# Recognition of a GIY-YIG nuclease by a helical minibinder

The surface covered by the binder mixes aromatic side chains with exposed backbone and a largely basic rim. It belongs to a GIY-YIG nuclease family protein from the Bacteroidota/Chlorobiota group, and the 65-residue binder meets it mainly through its second and third helices. All structures and binding effects here are computed, and experiments might show otherwise.

Target sequence: MTNIEYLQDFIGTAIKHLEEVRTNGVKKEISFTINCSDLEDFNYVDIRQSAKFKSIFDQLISASGPSLYWFEIVSETDTKKVIEALNNYKASERPKATPALKSNINYNSKVLYVGKVKGTFWGRLIQHLGFFKVNATQGLQLFYWAKDLSIELKVNVLEFDNNMADIMPIIEYAFAKRLQPLIGKHK

Starting binder sequence: MRKEDLEKMERFFDAFARRDDDDDDDDAIDDLIAFVASLLGLSDDEMWDRFLEFMARLERERRNR

Here is the predicted structure of the unmutated complex.
């Protein structure tokens, strides 16, 4: 197979999978709210068994496939204060890795972050909450900076069929351009 | 957790931790989970479950020193 033939086959497959989503929609749609003031130090215990978070993780266990997700600020929190709090955390003594700030932040956006996973979103959520100990792994680290602002976040999750896993970067890019998240690597 | 499995898991997490990459690569963590799960004969969900339990236990031990 030539490289041009390979490209044509890849495009044909991508079109087929995109058409299936366009016609049938996503496999699953989940949303829930997290009050960041409810976060406790779950680094030494299983957050999934906590009274305040068990029902959230029970919902997510069934959505194990490739997923697009985004966090919306639904509290009355000033987005400039959100960015200031994140900057203060980044400048603290021993911060965990957090997503980059954008060079041109749309402060009118209520969307904090847009991301994707190949699977197991509940594990990625634990990283974003701040309870994942691998040094180089980025996450929002919400426990360490968002708790004191009493930020309320609506978390939206779209699960796709496994055949969409390789296409997810395109979907994430499209949503990041539409939603204009405050932080993340998209421009 | 068996000693052999623990040693394998620790080596892979140590290698991942040595990546000093400030640019978020969501695929890198997914790839690590899938790779270690394959080596241990676990599904991705089982690997996440065991990883979370392991890290929580290490943190409890660290705090009790």

Substitutions are always in the binder. Each variant is compared with the baseline, the best design up to that point.

## 1. Phe16Tyr, Asp45Glu, Glu59Asp

Phe16 rests on target Val134, Asp45 hydrogen-bonds to target Thr120, and Glu59 lies against target Asn43, Tyr44 and Lys133. The predicted effect on binding is unfavorable. No reliable binding geometry emerges, so the loss cannot be traced to any one of these conservative changes.

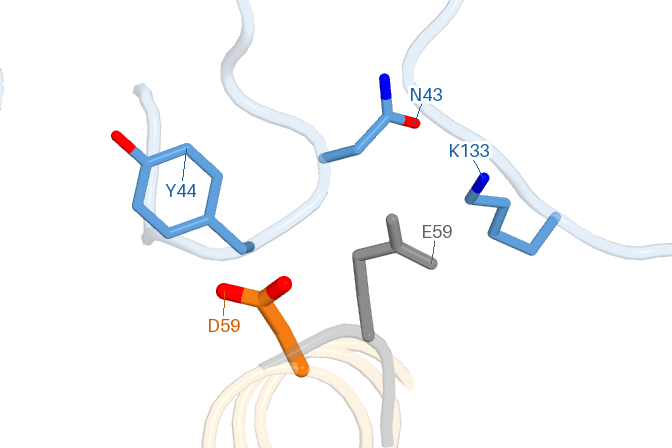
Glu59Asp, overlaid on the earlier pose near target Asn43, Tyr44 and Lys133, with the old side chain gray, the new one orange and target residues blue. Here and below, any dashes link polar atoms that lie close in one sampled model; a bond that most other predictions lack is treated as absent in the text.

## 2. Phe16Ile, Arg19Gln, Asp22Glu, Leu52Phe

Phe16, Arg19 and Leu52 touch target Val134, Ala136 and Ile126, respectively, while Asp22 has no regular partner. Of baseline and variant, the better predicted binder is the baseline. The variant's placement is uncertain, and the cause is unresolved.

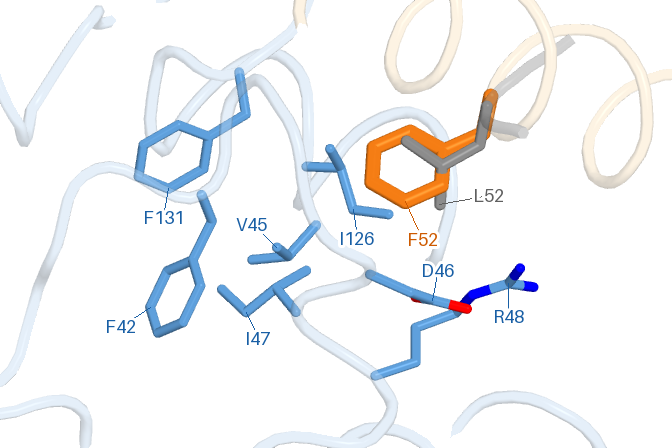
Leu52Phe near target Ile47, Arg48 and Ile126.

## 3. Asp49Phe

Asp49 forms a salt bridge with target Arg48. The substitution yields a binder predicted to grip far less firmly, with no dependable docking arrangement. Either the lost charge or the added bulk could be responsible.

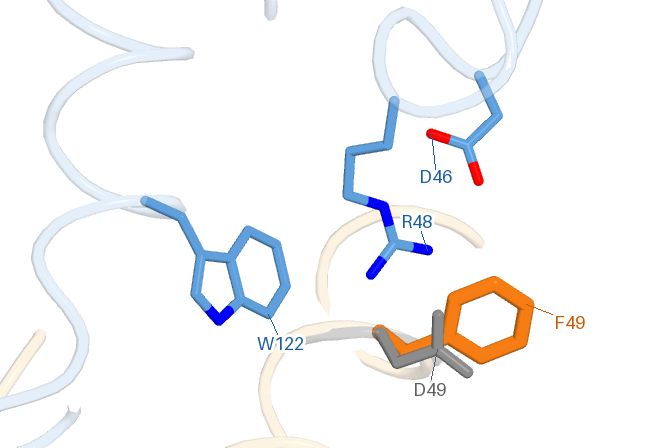
Asp49Phe beside target Asp46, Arg48 and Trp122.

## 4. Asp49Ala

The same salt-bridging aspartate becomes alanine. Following this change, predicted binding is about as strong as before, and the baseline stays. Ala49 only grazes target Arg48 and Trp122, while binder Leu52 gains contact with target Asp46. The salt bridge appears dispensable, which points to bulk as phenylalanine's problem.

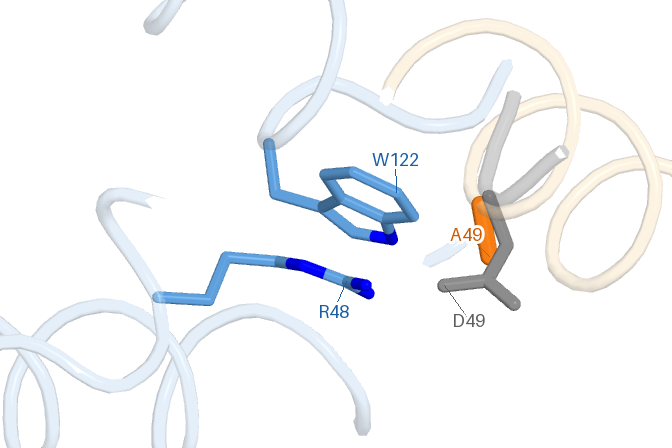
Asp49Ala beside target Arg48 and Trp122.

## 5. Asp24Ile, Asp26Asn, Asp45Ser

Asp24 touches target Gln138, and Asp45 bonds to target Thr120. Asp26 makes a backbone hydrogen bond to target Arg124 but sits near the like-charged target Glu172. The computed effect is favorable, and the variant becomes the baseline.

Ile24 packs against target Ala136, and Ser45 brushes target Thr120 and Trp122. Asn26 keeps the backbone bond and also leans on Arg124. Relief of repulsion and new nonpolar contact are both plausible contributors.

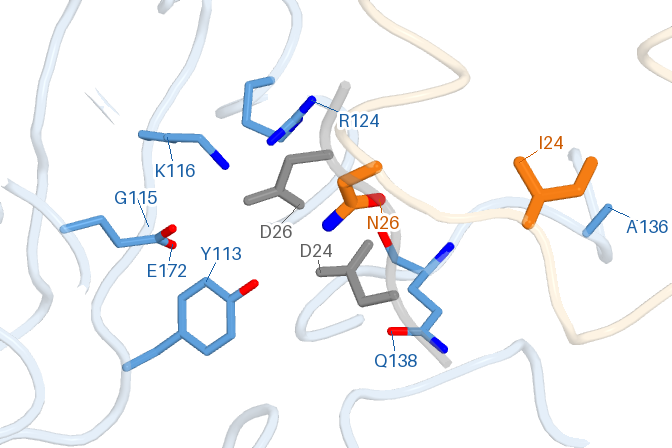
Asp26Asn and Asp24Ile with target Arg124, Ala136, Gln138 and Glu172.

## 6. Arg60Pro

Arg60 lies against target Tyr44 and hydrogen-bonds to its backbone. The substitution is predicted to be strongly unfavorable, and the complex has no well-defined pose. Proline cannot donate a hydrogen bond and probably also distorts the third helix.

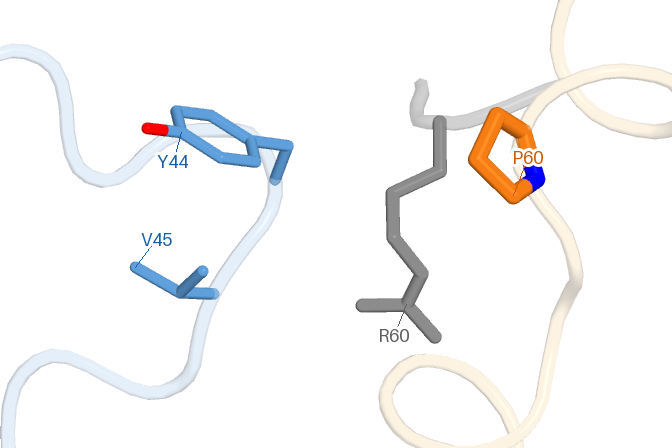
Arg60Pro, overlaid on the earlier pose beside target Tyr44 and Val45.

## 7. Ile24Asp, Asn26Asp, Ala56Asn, Arg60Glu

Ile24 and Asn26 contact target Ala136 and Arg124, respectively. Ala56 touches target Tyr44 and Val45, and Arg60 holds Tyr44. Between the two designs, the baseline is by far the better predicted binder. The variant cannot be placed reliably. Restoring two loop-region aspartates and disturbing the Tyr44 contacts may both cost binding.

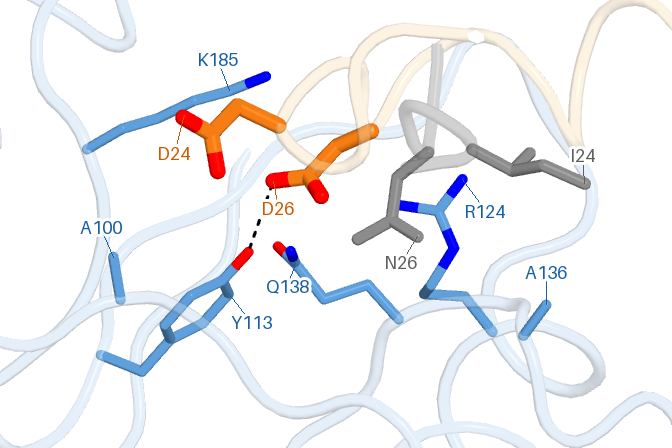
Asn26Asp and Ile24Asp near target Arg124, Ala136 and Gln138.

## 8. Asp31Asn, Leu52Met, Glu59Lys

Asp31 pairs with target Lys118, Leu52 contacts target Arg48, Ile126 and Phe132, and Glu59 meets target Asn43 and Tyr44. The resulting binder is expected to grip less firmly than the baseline.

Asn31 reduces a salt bridge to a hydrogen bond, Met52 trades Arg48 for target Trp122, and Lys59 approaches target Lys96. Binder Ala56 also loses target Tyr44, and the loop contacts rearrange. Poorer charge matching is a likely, though unisolated, cause.

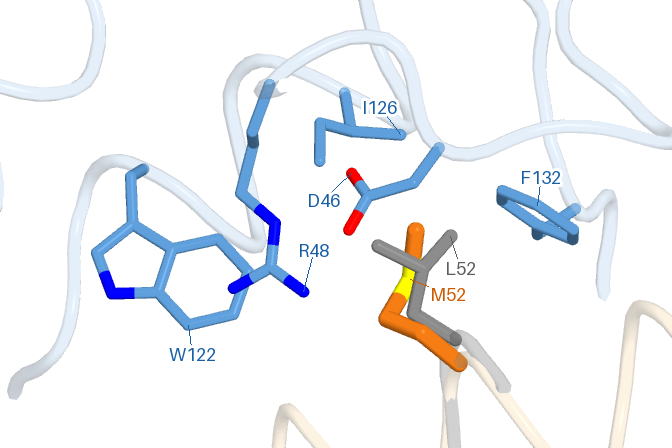
Leu52Met among target Arg48, Trp122, Ile126 and Phe132.

## 9. Ile29Val

Ile29 rests on target Thr137. After the substitution, modelled binding is essentially unchanged, and the baseline is kept. Valine still reaches Thr137, and binder Leu52 picks up target Trp122. Either branched side chain seems sufficient.

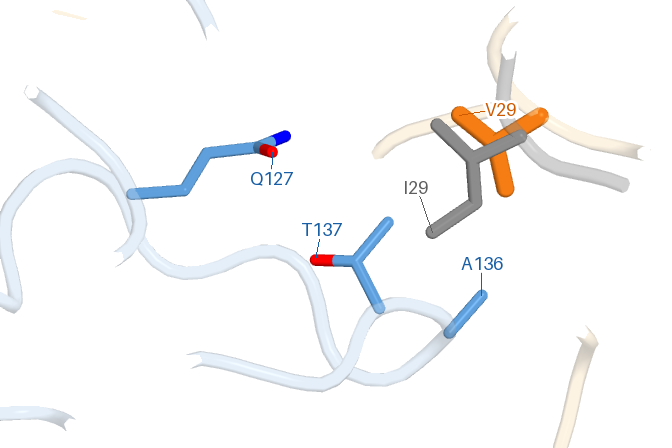
Ile29Val near target Gln127, Ala136 and Thr137.

## 10. Met55Glu

Met55 lies across target Phe132 and Lys133. The predicted effect is detrimental. Glu55 keeps both contacts and adds a hydrogen bond to the Lys133 backbone, but this probably fails to repay the cost of stripping water from a carboxylate beside an aromatic ring.

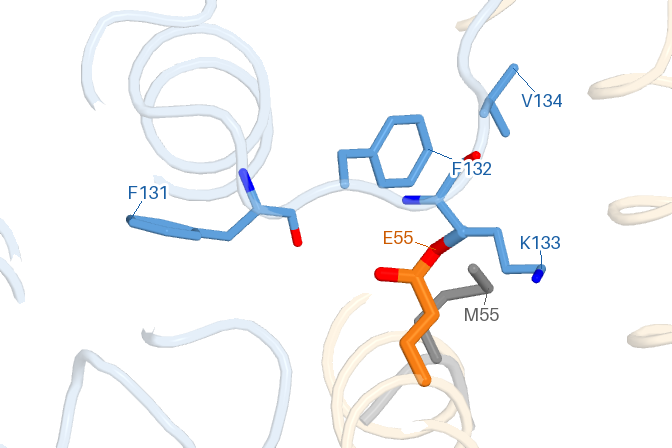
Met55Glu against target Phe132 and Lys133.

## 11. Trp48Glu

Binder Trp48 spans target Thr120, Trp122, Gly123, Gln127 and Phe132. The computed effect on binding is unfavorable. Glu48 retains only Trp122, and binder Asn26 loses its backbone bond to target Arg124. A small, charged side chain apparently cannot replace the broad indole ring, which covers the surface left open by the glycine.

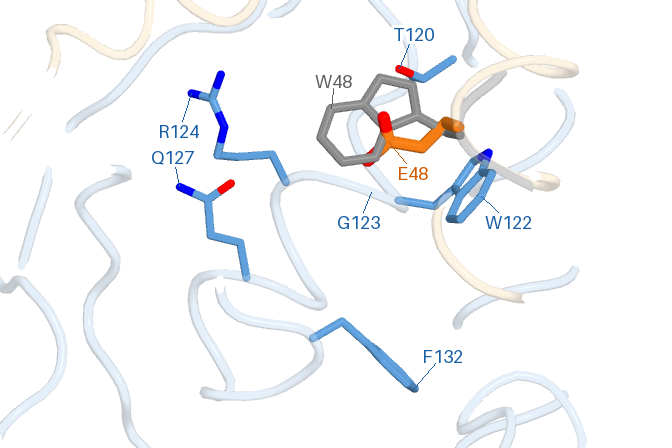
Trp48Glu near target Thr120, Trp122, Gly123, Gln127 and Phe132.

## 12. Ala56Ile

Ala56 touches target Tyr44 and Val45. Of the two designs, the variant is the better predicted binder and becomes the baseline. Ile56 keeps both partners and extends to target Asp46, while binder Asp27 gains contact with target Lys118. The larger nonpolar side chain probably fills space that alanine leaves against this loop.

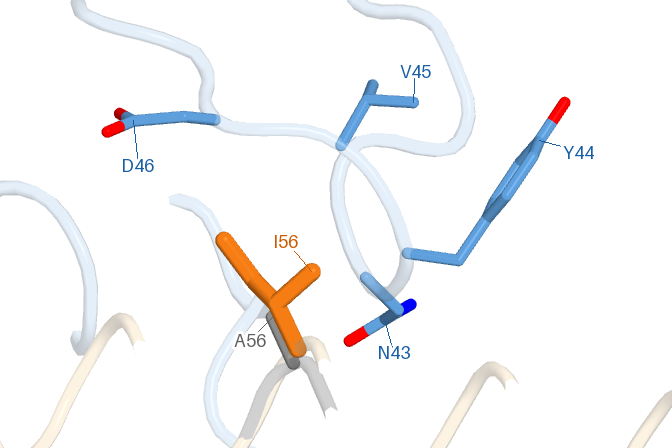
Ala56Ile against target Tyr44, Val45 and Asp46.

## 13. Ala17Ile, Leu52Tyr, Glu53Leu, Asn64Leu

Ala17 grazes target Val134, and Leu52 contacts target Arg48 and Ile126. Glu53 and Asn64 have no lasting partners. These substitutions yield a binder predicted to grip more firmly, and all are carried forward.

Tyr52 adds target Asp46, Ile47 and Trp122 and hydrogen-bonds to the Ile47 backbone. Ile17 meets target Lys133, Leu53 skims target Asp46 and Arg48, and Leu64 remains unengaged. Binder Asn26 and Ser45 gain hydrogen bonds to the target's Gln138 backbone and Trp122, respectively. The broader contact may explain the gain, but no single substitution can claim it.

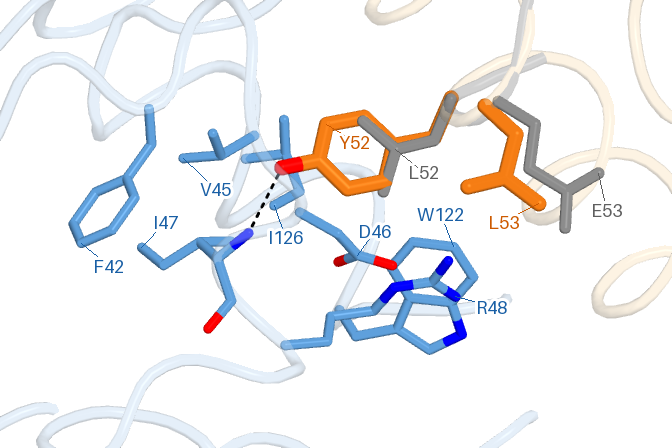
Leu52Tyr and Glu53Leu near target Asp46, Ile47, Arg48, Trp122 and Ile126.

## 14. Asp27Ser, Tyr52Phe, Leu53Phe

Asp27 forms a salt bridge with target Lys116, Tyr52 bonds to the target's Ile47 backbone, and Leu53 lightly touches target Asp46 and Arg48. Following these changes, predicted binding is about as strong as before, so the baseline stands.

The salt bridge and backbone bond disappear, as does binder Ser45's bond to target Trp122. Phe52 keeps most of the packing, Phe53 settles on Asp46, and binder Phe16 reaches target Thr137. Added packing may offset the polar losses.

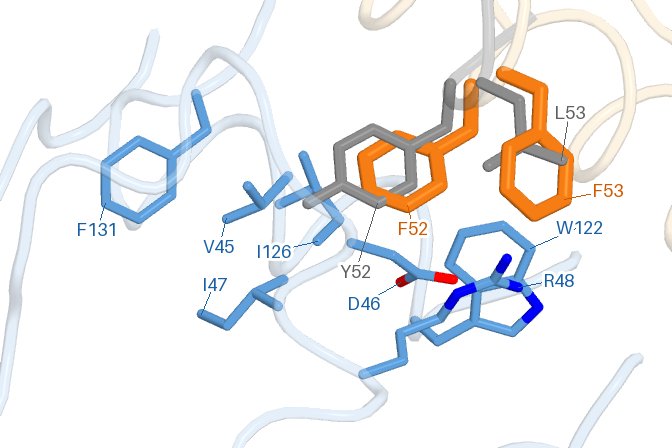
Tyr52Phe and Leu53Phe near target Asp46, Arg48, Trp122 and Ile126.

## 15. Ser45Asn, Tyr52Leu, Arg57Lys

Ser45 hydrogen-bonds to target Trp122, Tyr52 lies between the target's Asp46–Arg48 stretch and Ile126, and Arg57 has no steady partner. The modelled effect is neutral, leaving the baseline in place.

Leu52 touches only target Arg48 and Ile126, and Lys57 stays free. Asn45 keeps the Trp122 bond and adds one to the target's Ile61 backbone. Either this compensates, or tyrosine contributes less than its contacts suggest.

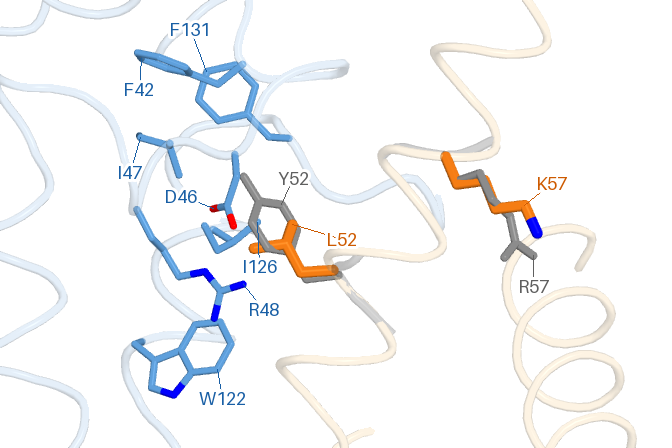
Tyr52Leu and Arg57Lys, with target Ile47, Arg48, Trp122 and Ile126.

## 16. Asp23Ile, Ala28Glu, Asp49Ser

Asp23 brushes target Ala97, Ala136 and Gln138, while Ala28 makes no regular contact. Asp49 pairs with target Arg48 and touches target Trp122. The predicted effect is favorable, making this variant the baseline.

Ile23 packs against Gln138, Glu28 stays free, and Ser49 hydrogen-bonds to Arg48 while still touching Trp122. Binder Tyr52 gives up Arg48 and Trp122 but gains bonds to the backbone of target Phe42 and Val45, and binder Ile56 loses Val45. Better loop packing and the reseated tyrosine could each contribute.

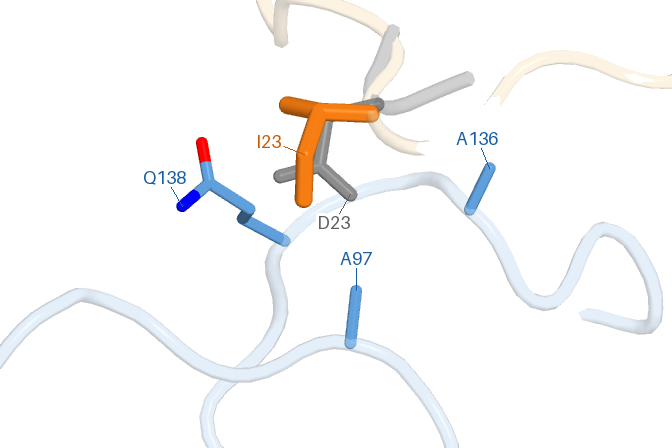
Asp23Ile near target Ala97, Ala136 and Gln138.

## 17. Leu53Pro

Leu53 makes glancing contact with target Asp46 and Arg48. Of baseline and variant, the baseline is expected to bind better. Pro53 touches them just as lightly, but binder Ser49 loses target Arg48 and Trp122, even as binder Tyr52 regains Arg48. Proline cannot make the helical hydrogen bond to residue 49, so local distortion is the likely cause.

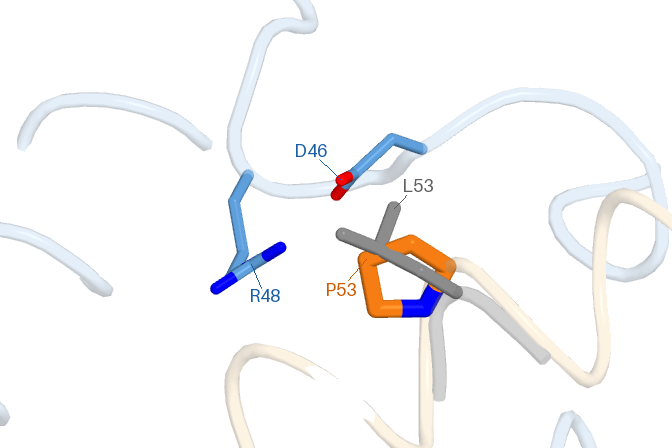
Leu53Pro beside target Asp46 and Arg48.

## 18. Val36Leu

Val36, in the second helix, has no persistent contact with the target. The substitution yields a binder predicted to grip more firmly, and it is retained. Leu36 also stays off the interface, so contacts do not explain the gain. Leucine's greater helix propensity or better internal packing might.

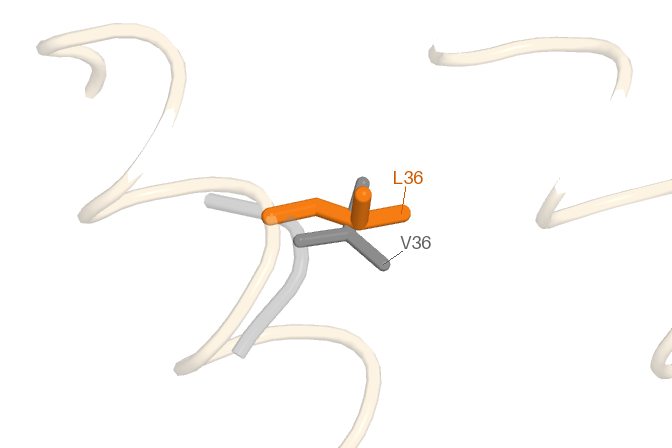
Val36Leu, with no target residue close enough to be drawn.

## What the target asks of a binder

Variant 18 is the best design overall, predicted to bind far better than the start and with a well-defined interface.

Final binder sequence: MRKEDLEKMERFFDAFIRRDDDIIDNDEIDDLIAFLASLLGLSDSEMWSRFYLFMIRLERERRLR

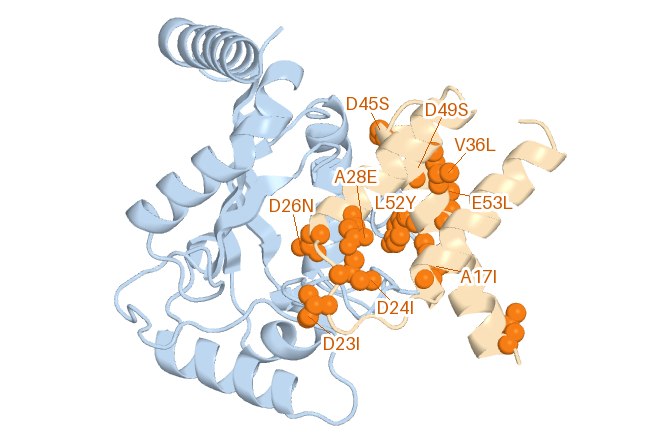
The final complex, with the target pale blue, the binder pale orange and side chains that differ from the start as orange spheres.

The predictions favor a nonpolar center on the binder's third helix: Trp48 across target Trp122, Gly123 and Phe132, Met55 on target Phe132 and Lys133, and Ile56 against target Tyr44. Tyrosine at binder position 52 combines packing with bonds to exposed target backbone, although phenylalanine and leucine are tolerated alongside other changes. Position 49 suits a small side chain and needs no charge.

At the rim, the best model pairs binder Asp27, Asp30, Asp31 and Glu59 with target Lys116, Arg124, Lys118 and Lys133, respectively, while binder Arg60 and Arg63 flank target Tyr44. These contacts are not all shown to be necessary. Near target Ala136–Gln138, the favored designs replace the binder's aspartates with Ile23, Ile24 and Asn26, though only in combination with other substitutions. Away from the interface, they prefer leucine at position 36.

The predictions argue against glutamate at binder positions 48 and 55, a bulky ring at 49, and proline within the third helix.